# An antibody Fv against a glutaredoxin-like domain

The starting design was an antibody Fv that had no reliably modelled way of sitting on its target, a glutaredoxin-like domain (DUF836). All structures, and all verdicts on whether a mutation strengthened, weakened or maintained binding, came from computation rather than experiment.

Target sequence: MIRLRLYTTLGCHLCERQESLLALLLQSDYNLEKIEISDDEALIERYGVRIPVLADEAGEELDRGFEPPRLAAWLAERHWLDEAAWQRLNAGESEPREEERKPSGPRPAGRRYLL

Starting design: VH: QVQLVQSGAEVKKPGASVKVSCKASGYNILFYATEWVRQAPRQGLEWMGEIYPLDGSTRLNQKFKDRVTMTRDTSTSTVYMELSSLRSEDTAVYYCARQDYTGYLDYWGQGTLVTVSS VL: DIVMTQTPLSLSVTPGQPASISCRSSQSLLFGGSFYLLYWYLHKPGQPPQLLIYEASNRASGVPDRFSGSGSGTDFTLKISRVEAEDVGVYYCMQSLQGRYTFGGGTKVEIK

Co-folded model of the target and the binder:
Amino acid sequence: MIRLRLYTTLGCHLCERQESLLALLLQSDYNLEKIEISDDEALIERYGVRIPVLADEAGEELDRGFEPPRLAAWLAERHWLDEAAWQRLNAGESEPREEERKPSGPRPAGRRYLL
Amino acid sequence: QVQLVQSGAEVKKPGASVKVSCKASGYNILFYATEWVRQAPRQGLEWMGEIYPLDGSTRLNQKFKDRVTMTRDTSTSTVYMELSSLRSEDTAVYYCARQDYTGYLDYWGQGTLVTVSS
Amino acid sequence: DIVMTQTPLSLSVTPGQPASISCRSSQSLLFGGSFYLLYWYLHKPGQPPQLLIYEASNRASGVPDRFSGSGSGTDFTLKISRVEAEDVGVYYCMQSLQGRYTFGGGTKVEIK
């Protein structure tokens, strides 16, 4: 099971872009824990000018993971990259995603959406 | 060199539809969202919506939701905006623009004048 | 929808003199507790809009240092320390909170 954390805030569309890229480029099922930073002064101090930030279980962080080549390289280093999906994306080819790889495990509770 | 080239000016009657194209060069359109912004005569800029060509998803201004369709053709590096049920108030210059990774609109097309007249 | 209100509607400025443009949003543009999603564009006749300032206070690449942005919360300002002839056009503020864009009504800057 691939386990990832995404430091984010509600309304972050770059964070949403990174989630879409993860769903396309990860080779297997994964669990993505989204961590809302706006409620925690320590998280704001550490991540506020950096979001979105992706982290693995070892705590290794990726800044700007919404840039497809950066994300692909980071996933490849971990042997998590769907190489065929990456080759199609990098060649400028787009296919409708017929089956998205979905996060597994329980969804975070208590999150408030901005309207 | 990043460039967005739009289709030419159009004259339409009320009730018709118009489809404006935006051809990108100098970058991979799958890596960036494309925004559509219009300006009616003597009016300000108005955001219409966006398309993310990677998955074809869109985010639309509620004002236009029922009348606008955004599509892409990745083989030609082109995005499209179609506005239906045209009214005279839809007379405007329509721009496509690339969204930078951080959210602002950095490269713009030259604009397409759409005139709706009876 | 976030409403962006610009003042003044127009400015007539003697070359070399300063100019100041105000933008007020209907709600805070603070994002992630850290920065403001507020942008300034210059729209010259016959050209597409040009980005001047991003995230309230950062100059875009190639923008002269006579342009500066400031502000916080709901109140933002674009200043031109010495207006030049090429600065003529309509200035717009824009917000991008929640991935939805709205523009201010514009401020026309002219040389007198």
């Amino acid at each position: 099971m691939i386990r990832l954390r995404l430091y984010t805030t509600l309304g972050c569309h770059l964070c949403e872009r990174q989630e879409s890229l993860l769903a396309l480029l990860l080779q297997s099922d994964y669990n993505l824990e989204k961590i809302e930073i706006s409620d925690d002064e320590a998280l704001i101090e550490r991540y506020g000018v950096r979001i979105p930030v992706l982290a693995d279980e070892a705590g290794e962080e990726l800044d700007r993971g919404f840039e497809p080549p950066r994300l692909a390289a980071w996933l490849a280093e971990r042997h998590w990259l769907d190489e065929a999906a990456w080759q199609r994306l990098n060649a400028g080819e787009s296919e409708p995603r017929e089956e998205e790889r979905k996060p597994s495990g329980p969804r975070p509770a208590g999150r408030r959406y901005l309207l | 060199q990043v460039q967005l080239v739009q289709s030419g000016a159009e004259v339409k009657k009320p009730g018709a539809s118009v489809k404006v194209s935006c051809k990108a060069s100098g970058y991979n359109i799958l890596f960036y969202a494309t925004e559509w912004v219009r300006q009616a005569p003597r009016q300000g800029l108005e955001w219409m919506g966006e398309i993310y060509p990677l998955d074809g998803s869109t985010r639309l201004n509620q004002k236009f939701k029922d009348r606008v369709t955004m599509t892409r053709d990745t083989s030609t590096s082109t995005v499209y905006m179609e506005l239906s049920s045209l009214r005279s108030e839809d007379t405007a210059v329509y721009y496509c623009a690339r969204q930078d990774y951080t959210g602002y609109l950095d490269y713009w097309g030259q604009g397409t004048l759409v005139t709706v007249s009876s | 929808d976030i409403v962006m209100t610009q003042t003044p509607l127009s400015l007539s400025v003697t070359p070399g003199q300063p100019a100041s443009i105000s933008c007020r949003s209907s709600q805070s543009l603070l994002f992630g507790g850290s920065f403001y999603l507020l942008y300034w564009y210059l729209h010259k006749p016959g050209q597409p809009p040009q980005l001047l300032i991003y995230e309230a206070s950062n100059r875009a690449s190639g923008v002269p240092d006579r342009f500066s942005g400031s502000g916080s919360g709901t109140d933002f300002t674009l200043k031109i320390s010495r207006v030049e002839a090429e600065d003529v056009g309509v200035y717009y503020c824009m917000q991008s909170l929640q991935g939805r864009y709205t523009f201010g009504g514009g401020t026309k800057v002219e040389i007198k």

Residues were numbered sequentially along each chain, with "heavy" and "light" marking the antibody's.

## Heavy G103D

Heavy G103D, in CDR-H3, was predicted to be tolerated, with about the same standing as the start. An acidic side chain replaced a flexible glycine, but the antibody's placement stayed uncertain, and the starting design was retained.

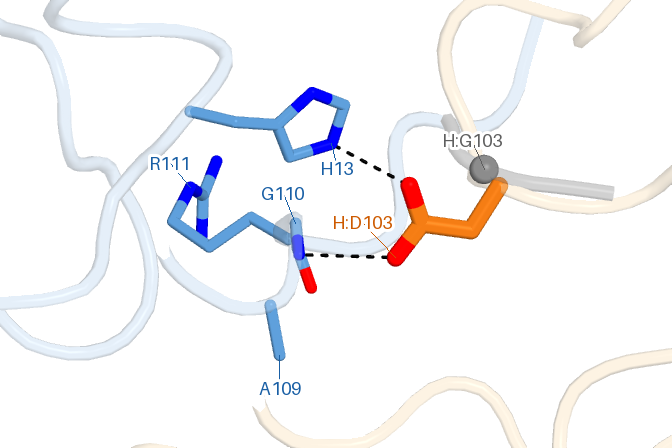
Heavy G103D is shown with target H13, A109, G110 and R111 in blue, the old side chain in gray and the new in orange, with the old binder laid onto the new pose. In every panel, a dashed line is a polar contact in that particular model; only those that persist from model to model count as bonds in the text.

## Heavy Q99K / light G32S

Heavy Q99K / light G32S came out behind the start in the prediction. The pair added a positive charge to CDR-H3 and a small hydroxyl side chain to CDR-L1. Neither design had a dependable pose, so contacts could not explain the decline.

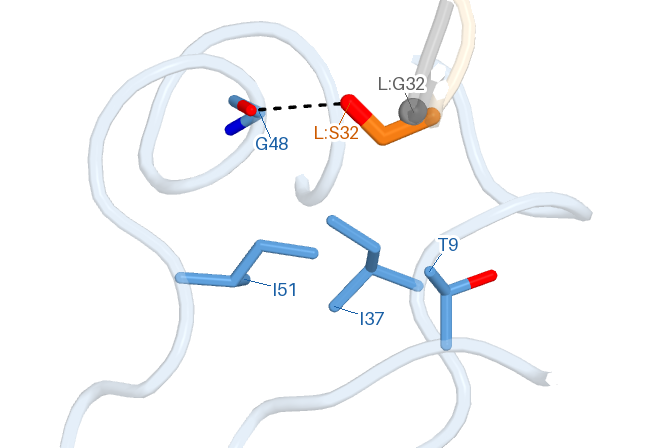
Light G32S appears with target T9, I37, G48 and I51, the old binder overlaid on the new pose.

## Heavy G103D / light G32L

Heavy G103D / light G32L was superior to the start by the score and became the best design so far. A definite pose emerged, with light L32 resting against target S38 and I51, and heavy D103 against target R112.

Since the aspartate alone had changed little, the leucine probably made the difference, perhaps by offering target I51 a hydrophobic partner. Whether it needed the aspartate went untested, and both were carried forward.

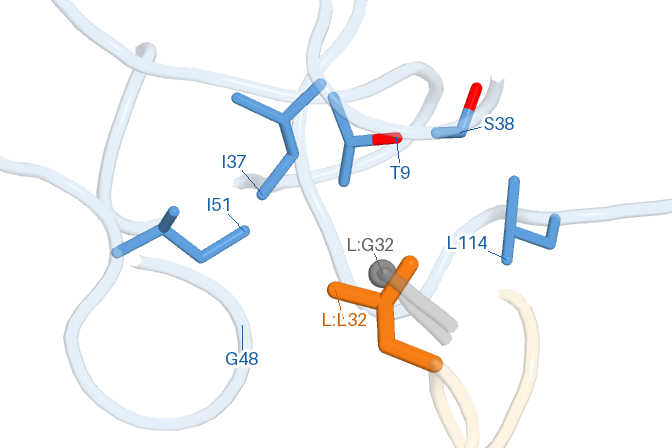
Light G32L is shown with target T9, I37, S38, G48, I51 and L114.

## Heavy Q99H

With heavy Q99H, predicted affinity was far lower than for the best design so far. This CDR-H3 glutamine had hydrogen-bonded to target R17, and with histidine the pose became uncertain. A stiffer ring may have been unable to present an acceptor to the arginine as the flexible amide had.

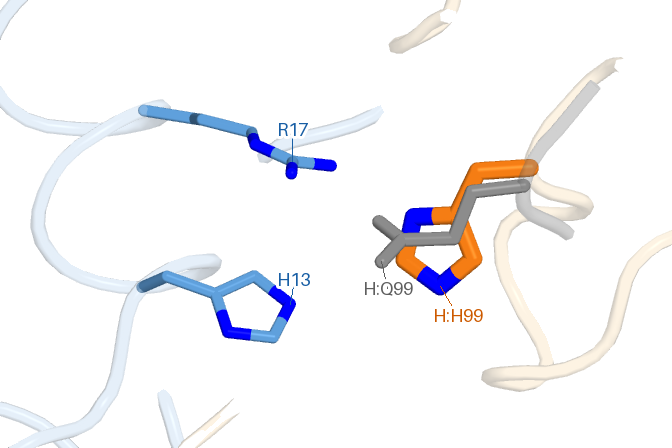
Heavy Q99H appears with target H13 and R17, the variant overlaid on the earlier pose.

## Heavy L30T/Q99H

Heavy L30T/Q99H was inferior by the score. Heavy L30, in CDR-H1, had lain against target L89, G92 and S94, and threonine offered less nonpolar surface. The glutamine that bonded to target R17 was also gone, so either mutation could have contributed to the loss of a clear pose.

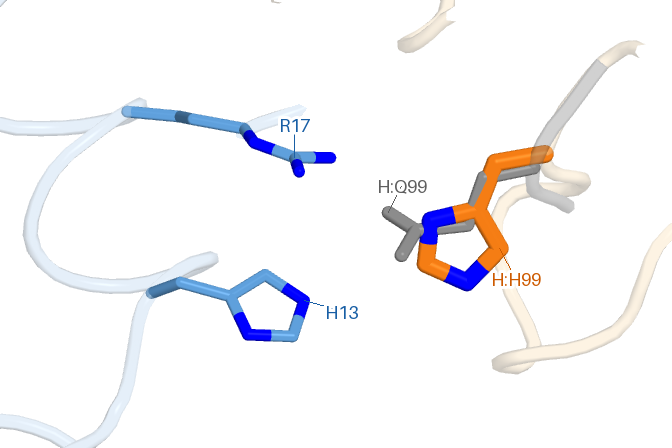
Heavy Q99H is drawn with target H13 and R17, this variant placed on the earlier pose.

## Heavy F31Y / light G99S

Heavy F31Y / light G99S was predicted to be damaging. Heavy F31, in CDR-H1, had nestled among target P68, P69, W86 and L89, while light G99, in CDR-L3, had no consistent partner. The new design could not be placed reliably. A hydroxyl may have suited that nonpolar patch poorly, or the light loop may have needed glycine's flexibility.

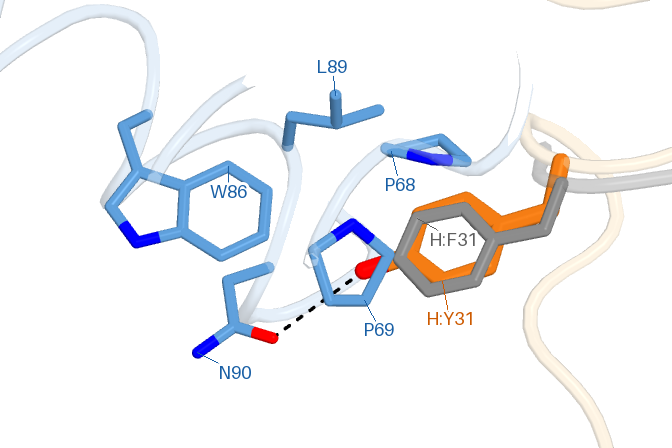
Heavy F31Y is shown with target P68, P69, W86, L89 and N90.

## Heavy Y101H

Heavy Y101H fell behind in the prediction. The CDR-H3 tyrosine had leaned on target F66 and E67, and with histidine no convincing pose remained. The smaller, more polar ring was probably a poorer partner for the target's phenylalanine.

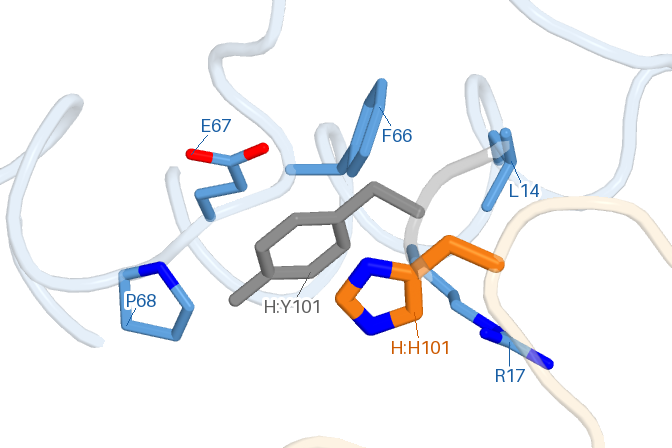
Heavy Y101H appears with target L14, R17, F66, E67 and P68.

## Heavy A33Y/D55V

Heavy A33Y/D55V came out far ahead in the prediction, and both mutations joined the best design so far. In CDR-H1, alanine had only grazed target R17, whereas tyrosine lay against target H13 and R17 and hydrogen-bonded to E16. In CDR-H2, valine gave up the aspartate's hydrogen bond to target S20 and merely brushed it.

The pose shifted. Heavy E50 met target H13, heavy Y52 met target S20, and heavy Q99 gained a hydrogen bond to target H13. Meanwhile, heavy F31 left target P69 and W86, and heavy E50 lost its salt bridge to target R17. A large ring filling space along the target helix was a plausible explanation, but neither mutation was tested alone.

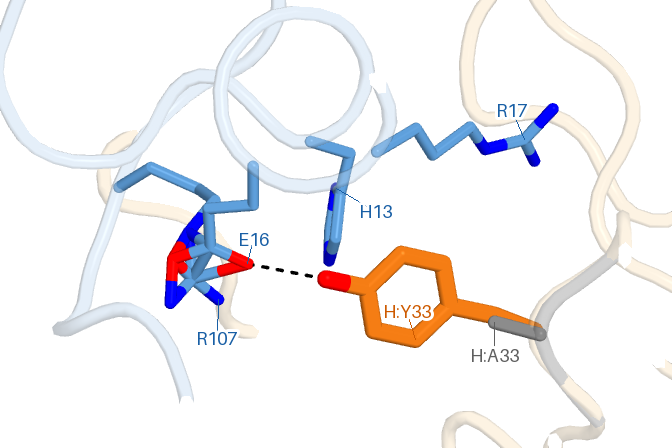
Heavy A33Y appears with target H13, E16, R17 and R107, the old binder overlaid on the new pose.

## Heavy R59Y

Heavy R59Y was far inferior to that design by the score. The CDR-H2 arginine had made a hydrogen bond to target H13 and a salt bridge to E16. Tyrosine held no lasting contact, suggesting that the charge pairing mattered.

As the antibody moved, heavy N28 reached target G92 and light F31 reached target R112 and Y113. However, heavy D103 lost a hydrogen bond to target H13, and light L32 left target T9 and I37.

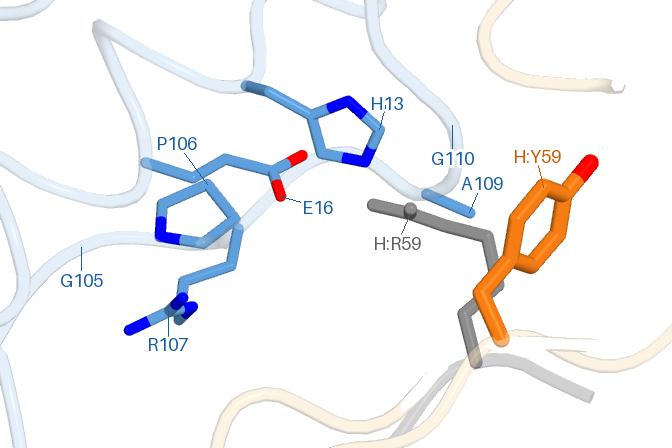
Heavy R59Y is shown with target H13, E16, G105, P106, R107, A109 and G110.

## Heavy L54I/D100N

Heavy L54I/D100N lowered predicted affinity. In a shifted pose, heavy position 54, in CDR-H2, kept target L21 but traded S20 for L24. Heavy position 100, in CDR-H3, had skimmed target R17 and L114 and now skimmed only R17. Either the altered branching or the lost negative charge near an arginine could have been responsible.

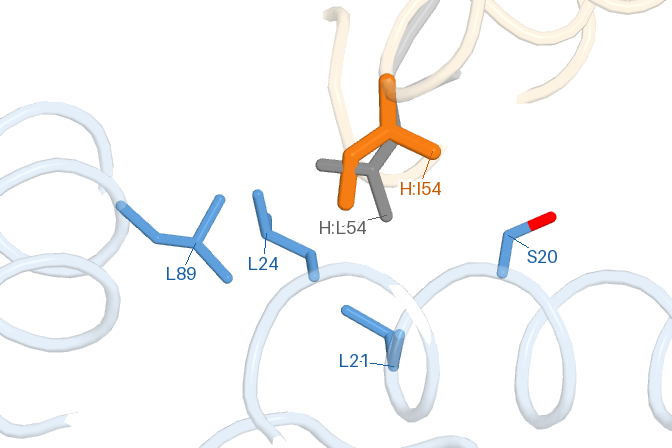
Heavy L54I appears with target S20, L21, L24 and L89, the old binder overlaid on the new pose.

## Heavy I29F

Heavy I29F was predicted to be advantageous and was carried forward. Neither side chain at this CDR-H1 position touched the target consistently, so the effect was probably indirect, perhaps through reshaping of the loop. The pose adjusted, heavy F31 gained target L21, and heavy L54 replaced heavy L30 against target L89.

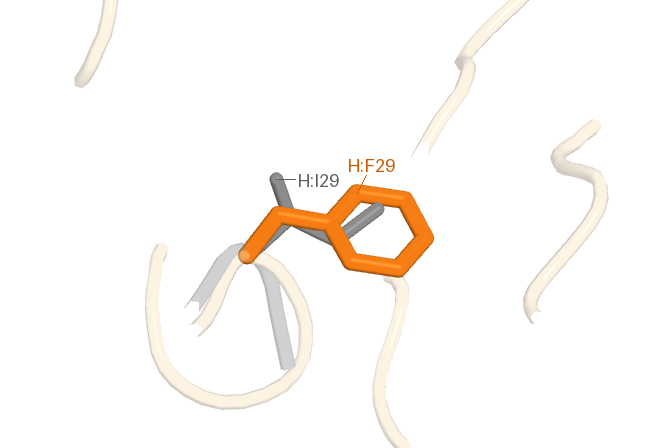
Heavy I29F is shown with the old binder overlaid on the new pose and no target residue near enough to draw.

## Heavy L54F/D103T

Heavy L54F/D103T landed far behind the best design so far in the prediction. The leucine had fitted against target S20, L21, L24 and L89, and the aspartate had hydrogen-bonded to target H13. No trustworthy pose survived, possibly because the ring crowded that patch, threonine failed to replace the carboxylate, or both.

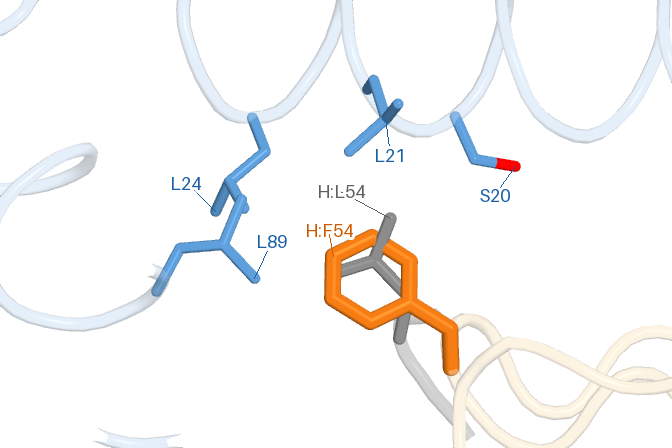
Heavy L54F is drawn with target S20, L21, L24 and L89.

## Heavy G26Q/F31Q

For heavy G26Q/F31Q, both in CDR-H1, predicted affinity was lower. Heavy position 26 exchanged a glancing contact with target E93 for one with E100. Heavy Q31 kept the backbone hydrogen bond to target R17 and added another bond to it, but lost the ring's packing against target L21, P68 and L89.

Among other changes, heavy Y101 gained a hydrogen bond to target R17, while heavy N28 lost its bond to the target L89 backbone. The new polar contacts apparently did not repay the lost hydrophobic ones, though the mutations were not separated.

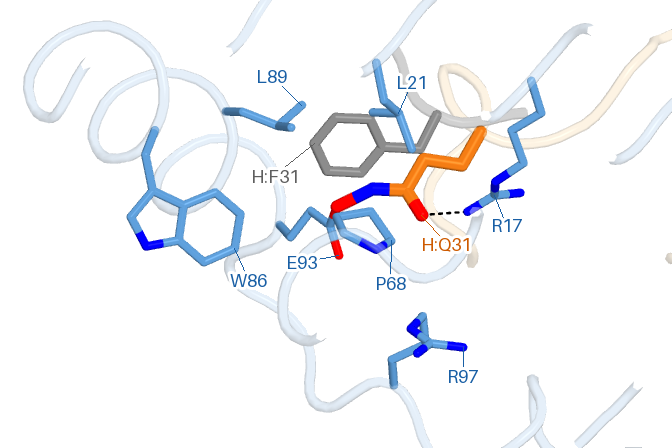
Heavy F31Q appears with target R17, L21, P68, W86, L89, E93 and R97.

## Heavy D103L / light A60H

Heavy D103L / light A60H was predicted to be severely damaging. Leucine touched target H13 but could not hydrogen-bond to it as aspartate had. Light position 60, in CDR-L2, had no regular contact before or after. The pose moved, breaking the salt bridge from light E55 to target R111 and parting light Y101 from target H13.

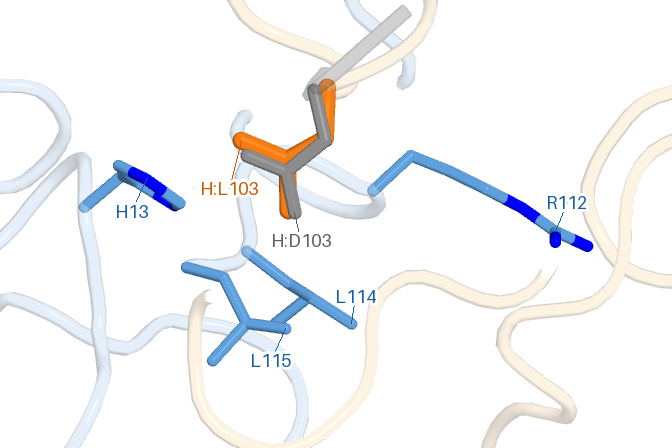
Heavy D103L is shown with target H13, R112, L114 and L115.

## Heavy D103L / light S34G

By the score, heavy D103L / light S34G was inferior to the best design so far. Light position 34, in CDR-L1, only brushed target V49 either way. Leucine again replaced the hydrogen bond to target H13 with simple packing, and light Y101 again left that histidine. The shifted pose brought heavy Y101 to target Y113 and light F31 to target I51, apparently without making up the loss.

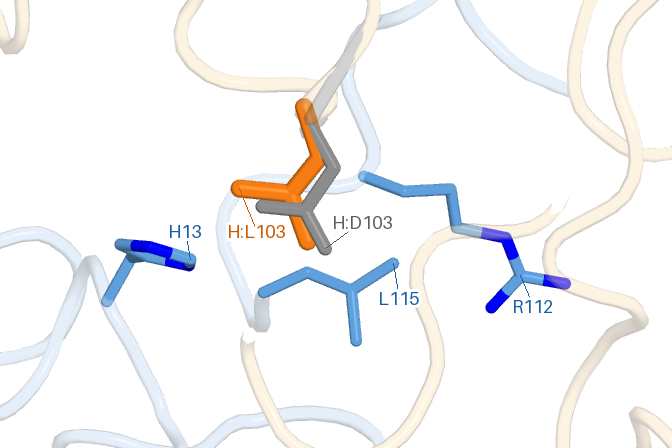
Heavy D103L is drawn with target H13, R112 and L115.

## Heavy D103M

Heavy D103M alone gave much lower predicted affinity. Methionine lay against target R112, and the hydrogen bond to target H13 vanished. In the altered pose, heavy T102 reached target Y113, while light Y101 once more lost target H13. This single mutation supported the inference that, in this interface, hydrophobic bulk could not stand in for aspartate.

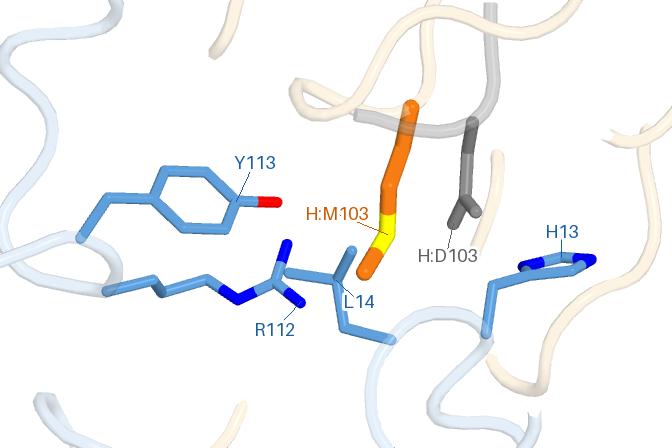
Heavy D103M appears with target H13, L14, R112 and Y113.

## Heavy Y33V / light Y54F

The prediction put heavy Y33V / light Y54F far behind. Valine still touched target R17 but lost target H13 and the hydrogen bond to E16. Light F54, in the framework, gained a contact with target P108.

As the pose shifted, heavy F31 traded target L21 for W86 and lost its backbone bond to target R17, and heavy E50 lost its bond to target H13. Shrinking heavy Y33 seemed the likelier cause, although it was not isolated.

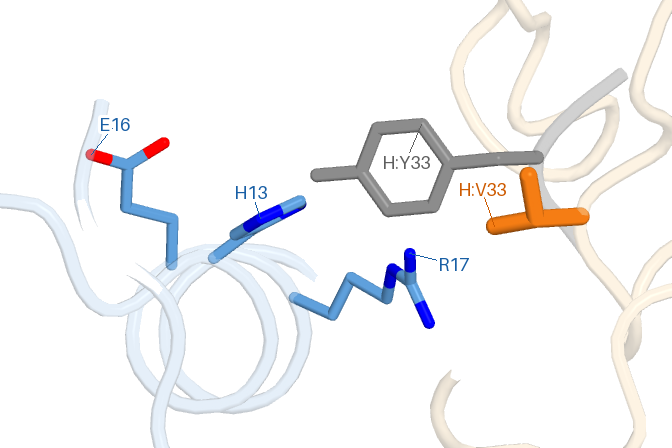
Heavy Y33V is shown with target H13, E16 and R17.

## Heavy I29F/A33Y/D55V/G103D / light G32L

The best design overall carried heavy I29F/A33Y/D55V/G103D and light G32L. It came out far ahead of the start in the prediction, with a confidently modelled interface.

Final design: VH: QVQLVQSGAEVKKPGASVKVSCKASGYNFLFYYTEWVRQAPRQGLEWMGEIYPLVGSTRLNQKFKDRVTMTRDTSTSTVYMELSSLRSEDTAVYYCARQDYTDYLDYWGQGTLVTVSS VL: DIVMTQTPLSLSVTPGQPASISCRSSQSLLFLGSFYLLYWYLHKPGQPPQLLIYEASNRASGVPDRFSGSGSGTDFTLKISRVEAEDVGVYYCMQSLQGRYTFGGGTKVEIK

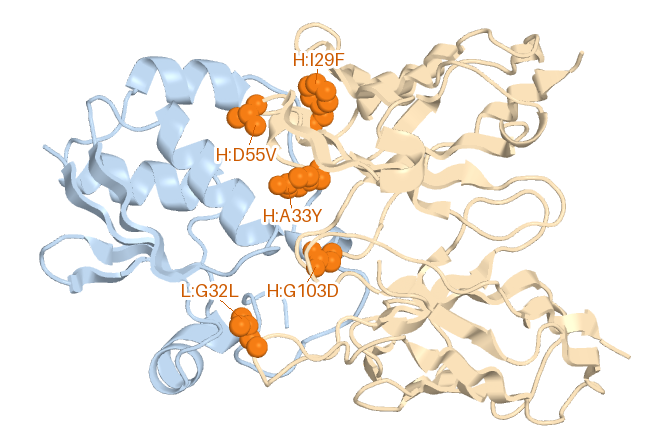
The whole final complex is shown with the target in pale blue, the binder in pale orange and side chains that differ from the start as orange spheres.

The predictions favored a polar network around target H13, E16 and R17: tyrosine at heavy 33 for packing and hydrogen bonding, arginine at heavy 59 for the salt bridge, glutamine at heavy 99 reaching both H13 and R17, and aspartate at heavy 103 joining heavy E50 at the histidine.

Around that center, they favored hydrophobic side chains of suitable shape: heavy F31 on target L21, P68 and L89; heavy L54 on target L21, L24 and L89; heavy Y101 on target L14, F66 and L114; and light L32 on target I37 and I51. Heavy F29 appeared to help indirectly.

They disfavored designs that replaced the central hydrogen-bonding groups, made the contacting aromatic residues smaller or more polar, or reshaped heavy L54, though several of those lessons rested on paired mutations.